# A Minibinder Against a LuxR Family Regulator

A glycine, with no side chain of its own, leaves a hollow among the leucines and isoleucines of one helix in a LuxR family transcriptional regulator from unclassified Flavobacteriales. That helix and the nearby loops formed the target site for a 64-residue minibinder, which faced them with its first and third helices.

Target sequence: METINILLVDDHTLIREGLKLILKKNKNFKIIGEASNGIEAIRYIDKNADKVHVVMLDITMPELDGFEVAKIVRQNHPEIKILALTMHSEESYITKMIDVGVHGYVLKDSNLEDLSSAIKTILEGKPYYSSDVSAIMINSLMNKDKKKDNSELDNLTDREVEIINLITEGLKSSEIADQLKLSTRTIEVHRRNLMKKLDVKNTAELVSFVLKSKLIS

Starting binder: MSKREQYDFGFKQADEWFKHYADGGEFDPKALEEFLKKIPDKEVAEELRRFLYFYLKELDEARQ

All structures and effects on binding described here came from computation, not experiment. Mutations were made only in the binder, and the starting design served as the first lead.

## The target helix and its flanking loops

Round 1 put methionine in place of Phe18, which had rested on target Leu14 and Glu17, and phenylalanine in place of Glu58, which had touched target Ile22 and formed a salt bridge with Lys25. The predicted loss was large, and the pair was dropped. The binder could no longer be placed reliably on the target, so no contacts were available to explain the result.

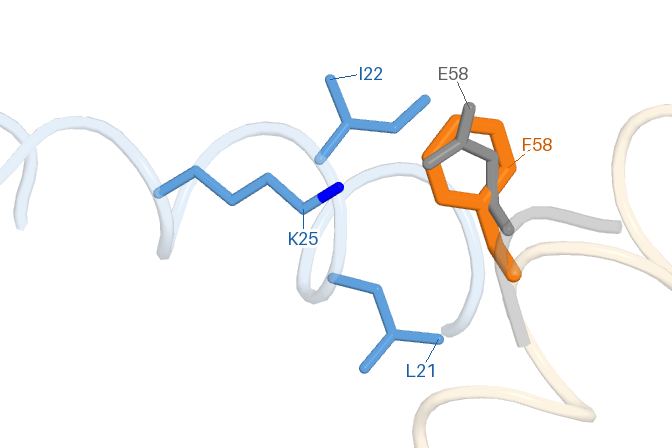
Phenylalanine (orange, the new side chain) in place of Glu58 (gray, the old), with target Leu21, Ile22 and Lys25 in blue. Only one of the repeated predictions is pictured each time, with dashes for its possible hydrogen bonds; the discussion ignores those that don't recur across predictions.

Round 2 tried glutamine in place of that same Glu58, with leucine in place of Phe51, which had lain against target Met87 and Asp109. The modelled interface improved, and this variant became the current lead. Gln58 kept target Ile22 and hydrogen-bonded to Lys25, while Leu51 added target Lys108 to its contacts. Binder Glu47 also reached target Met87 and the His88 backbone. The smaller leucine may have let the third helix settle against these loops, although neither mutation was tested alone.

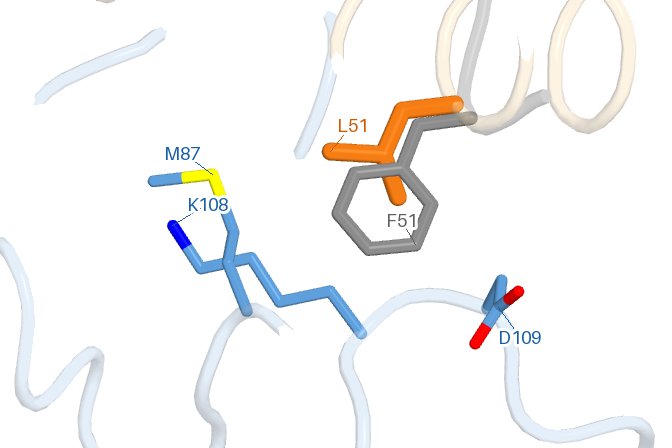
Leucine in place of Phe51, beside target Met87, Lys108 and Asp109.

## The polar patch around target Thr60

Round 3 introduced glutamine in place of Asp8, which had hydrogen-bonded to target His12 near the like-charged Asp11, and asparagine in place of Leu59, which had touched target Leu21. Together they were expected to reduce affinity and were not kept. Gln8 bonded to the backbone of target Thr60 instead, and binder Arg4 lost its salt bridge to target Asp11. Asn59 still met target Leu21, probably a poor partner for a polar amide.

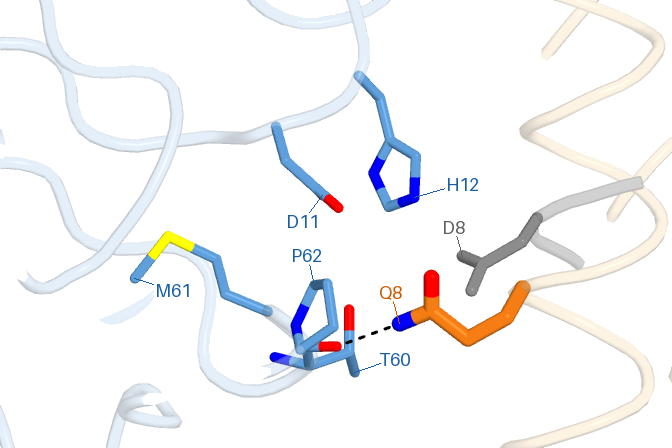
Glutamine in place of Asp8, near target Asp11, His12 and Thr60.

In round 4, threonine stood in place of both Asp8, the partner of target His12, and Arg4, which had paired with target Asp11 and hydrogen-bonded to Thr60. By the model, this variant was less likely to bind than the current lead. Thr4 only grazed target Tyr93, and Thr8 target Pro62. These short, branched side chains apparently could not rebuild the polar network.

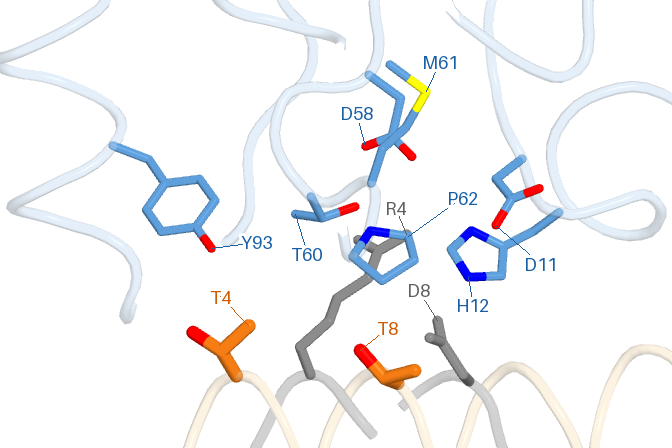
Threonine in place of both Arg4 and Asp8, with target Asp11, His12, Thr60, Pro62 and Tyr93.

## The hydrophobic face and its rim

Round 5 placed tryptophan in place of Phe18, then touching target Leu14, and phenylalanine in place of Gln58, which had met target Ile22 and hydrogen-bonded to Lys25. The modelled interface deteriorated, leaving the current lead unchanged. Trp18 lay on target Glu17 instead, and Phe58 touched both earlier partners without the hydrogen bond. Giving up either a nonpolar contact or a polar bond could account for the loss.

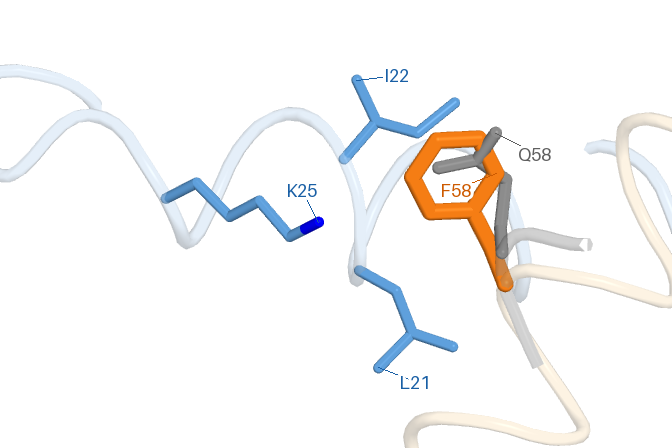
Phenylalanine in place of Gln58, beside target Leu21, Ile22 and Lys25.

Round 6 combined leucine in place of Phe11, which had covered target His12, Leu14 and Ile15, with valine in place of Glu47, which had engaged the target loop from Met87 to Ser89. The pair was predicted to be deleterious and was set aside. Leu11 touched target His12 and Met87 but missed Leu14 and Ile15, while Val47 merely brushed target Met87. Both replacements seemed short of reach, and valine's side chain could not hydrogen-bond.

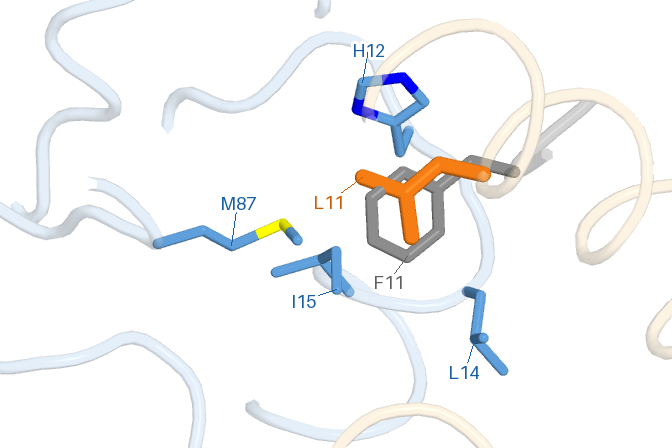
Leucine in place of Phe11, with target His12, Leu14, Ile15 and Met87.

Round 7 tested glutamate in place of Asp8, still bonded to target His12, and tyrosine in place of Leu51, which had contacted target Met87, Lys108 and Asp109. A predicted loss followed, and the current lead stood. Tyr51 retained those contacts and bonded to the target His88 backbone, but Glu8 left target His12, and binder Arg4 lost its salt bridge. The disturbed polar patch, or the ring's bulk, may have outweighed the new bond.

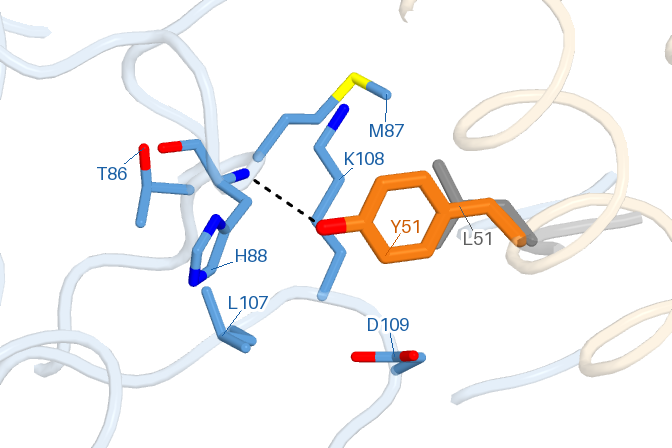
Tyrosine in place of Leu51, among target Met87, His88, Lys108 and Asp109.

Round 8 brought histidine in place of Phe11, which had spanned target His12, Leu14 and Ile15, and tyrosine in place of Phe54, which had rested on target Ile22 and Asp109. The combination was expected to reduce affinity and went no further. Tyr54 added a hydrogen bond to the target Ser110 backbone. His11 bonded to target His12 but gave up Leu14 and Ile15, suggesting that new polar bonds did not repay the lost hydrophobic contact.

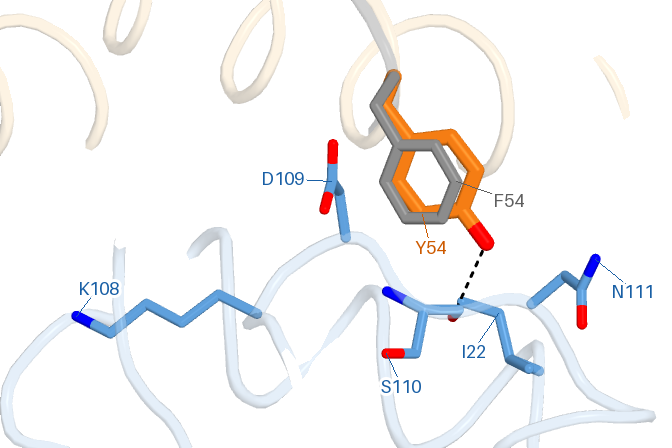
Tyrosine in place of Phe54, near target Ile22, Asp109 and Ser110.

Round 9 set methionine in place of Phe11, over the same patch, and valine in place of Leu59, the neighbour of target Leu21. The predicted gain was large, and both mutations entered the current lead. Met11 held target His12, Leu14 and Ile15, whereas Val59 scarcely reached target Leu21. Binder Tyr7 gained a hydrogen bond to target Lys108. Flexible, nonpolar methionine may have fitted this surface better than a rigid ring, though its share of the gain was not isolated.

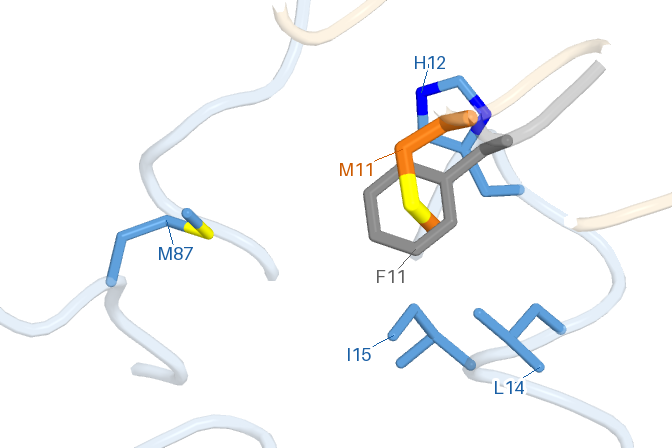
Methionine in place of Phe11, with target His12, Leu14, Ile15 and Met87.

## The hollow at target Gly18

Round 10 used arginine in place of Glu47, then lying on target Met87 and His88, and glutamine in place of Tyr55. The tyrosine had sat among target Leu14, Ile15, Gly18, Leu19 and Ile22 and hydrogen-bonded to the Lys108 backbone. The modelled interface deteriorated sharply, and the variant was discarded. Arg47 kept target Met87, but Gln55 retained only target Leu14, so emptying the hollow was a likely cause.

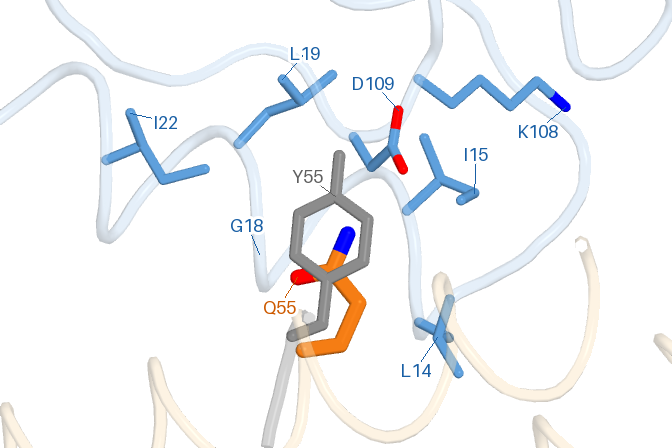
Glutamine in place of Tyr55, facing target Leu14, Ile15, Gly18, Leu19, Ile22 and Lys108.

Round 11 altered the same loop and hollow contacts, with leucine in place of Glu47 and threonine in place of Tyr55. The model made this design far less likely to bind than the current lead. Leu47 touched target Met87, and Thr55 reached only target Leu14. New salt bridges from binder Arg4 and Arg50 apparently could not make up for the missing ring.

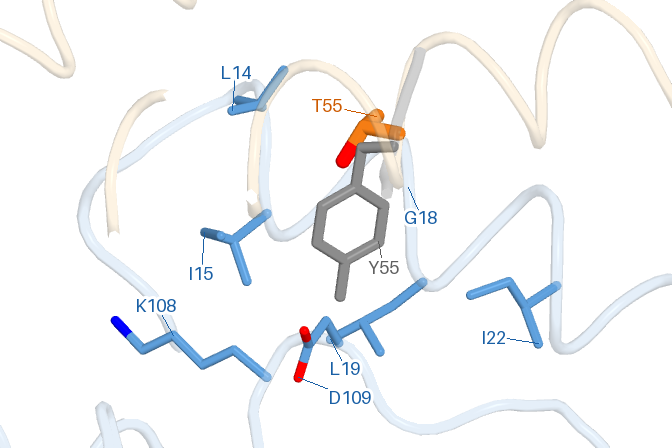
Threonine in place of Tyr55, facing target Leu14, Ile15, Gly18, Leu19 and Ile22.

Round 12 paired threonine in place of Tyr55, the occupant of the hollow, with lysine in place of Glu61, which had formed a salt bridge with target Lys25. This too was predicted to be strongly deleterious and was dropped. Thr55 again met only target Leu14, and Lys61 brought a like charge close to target Lys25. Repulsion may have contributed, but removal of the ring was common to all three of these losses.

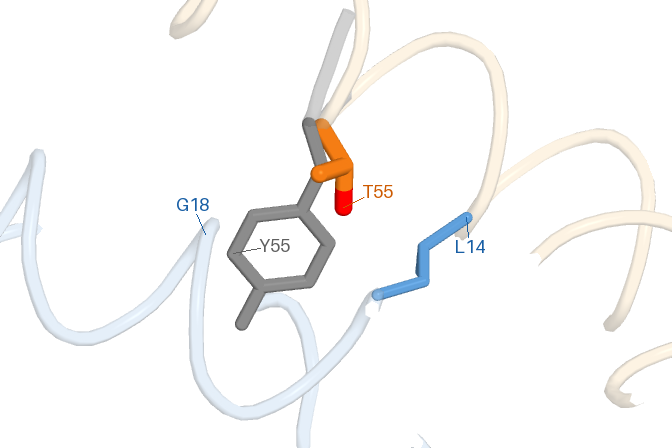
Threonine in place of Tyr55, with the old binder overlaid on the new pose near target Leu14 and Gly18.

## The Asp109 loop and the start of the target helix

Round 13 put glycine in place of Lys3, which had only skimmed target Glu90, and histidine in place of Leu51, then against target Lys108 and Asp109. The mutations were expected to reduce affinity greatly, and neither was retained. Gly3 made no lasting contact, and His51 kept only target Asp109. Glycine may have loosened the first helix, where binder Arg4 and Tyr7 lost hydrogen bonds, and histidine may have packed less well than leucine.

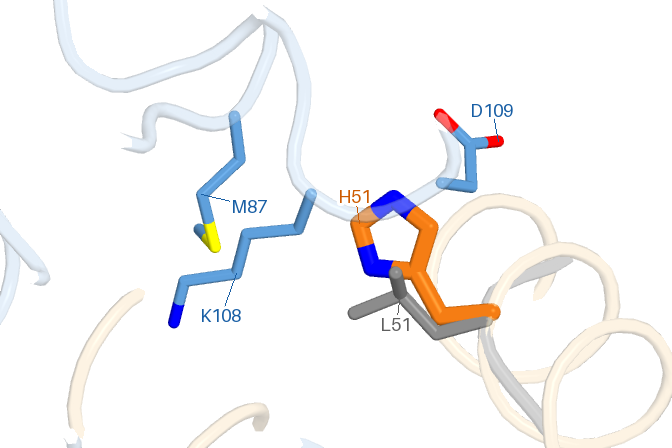
Histidine in place of Leu51, beside target Met87, Lys108 and Asp109.

Round 14 tried threonine in place of Asp15, which had touched target His12 and bonded to the backbone of Thr13 and Leu14, and phenylalanine in place of Leu52, a marginal neighbour of target Leu14. The result was a predicted loss, so the current lead remained. Phe52 was just as marginal, while Thr15 touched target Thr13 without the hydrogen bonds. Aspartate had probably capped the exposed backbone amides at the start of the target helix, a role threonine did not take up.

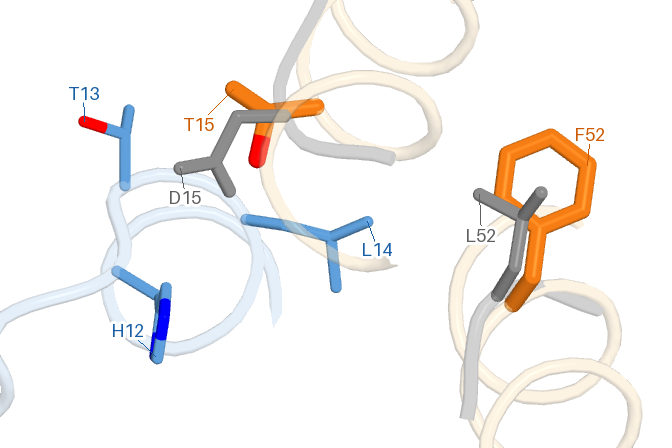
Threonine in place of Asp15 and phenylalanine in place of Leu52, near target His12, Thr13 and Leu14.

Round 15 combined serine in place of Asp15, the apparent helix cap, with phenylalanine in place of Tyr55, which had filled the hollow and bonded to target Lys108. The pair was predicted to be beneficial and gave a new current lead. Ser15 lay against target Leu14 and kept the bond to its backbone. Phe55 lost target Lys108 but preserved the contacts within the hollow, and binder Arg4 regained its salt bridge to target Asp11. The ring thus appeared to matter more than the hydroxyl, although the gain belonged to the pair.

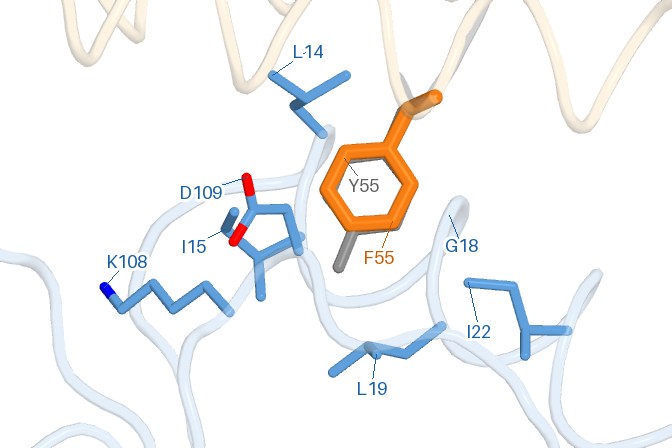
Phenylalanine in place of Tyr55, among target Leu14, Ile15, Gly18, Leu19, Ile22 and Lys108.

## The interface as a whole

The design from round 15 ranked best overall and was, by the model, far more likely to bind than the start. It differed by Met11, Ser15, Leu51, Phe55, Gln58 and Val59.

Final binder: MSKREQYDFGMKQASEWFKHYADGGEFDPKALEEFLKKIPDKEVAEELRRLLYFFLKQVDEARQ

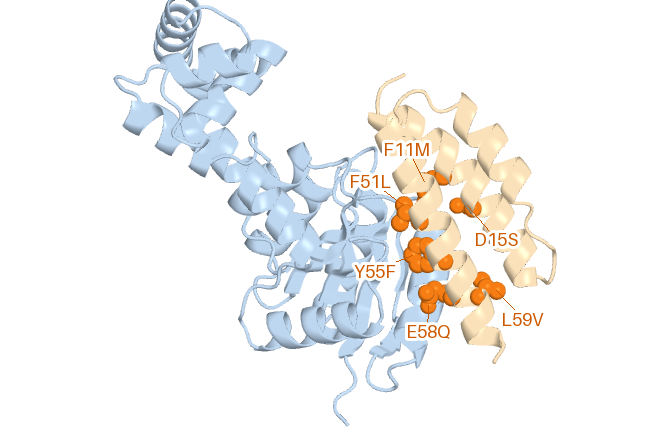
The final complex, with the target pale blue, the binder pale orange and the side chains that differ from the start as orange spheres.

The predictions favored a hydrophobic centre, with an aromatic ring at binder position 55 over target Gly18 and methionine at position 11 reaching target Leu14 and Ile15. Binder Phe18 and Phe54 flanked this centre, and leucine suited position 51 beside the target Asp109 loop.

Around the rim, they favored well-placed polar groups: a small side chain at binder position 15 that bonded to the target backbone, Arg4 by target Asp11, Asp58 and Thr60, Asp8 by target His12, Glu47 by target His88, and Gln58 and Glu61 near target Lys25.

Because mutations came in pairs, each preference remained an inference. The choices to avoid, by these predictions, were a smaller polar residue at binder position 55, leucine or histidine at 11, a polar ring at 51, phenylalanine at 58, threonine at 15, and a positive charge facing target Lys25.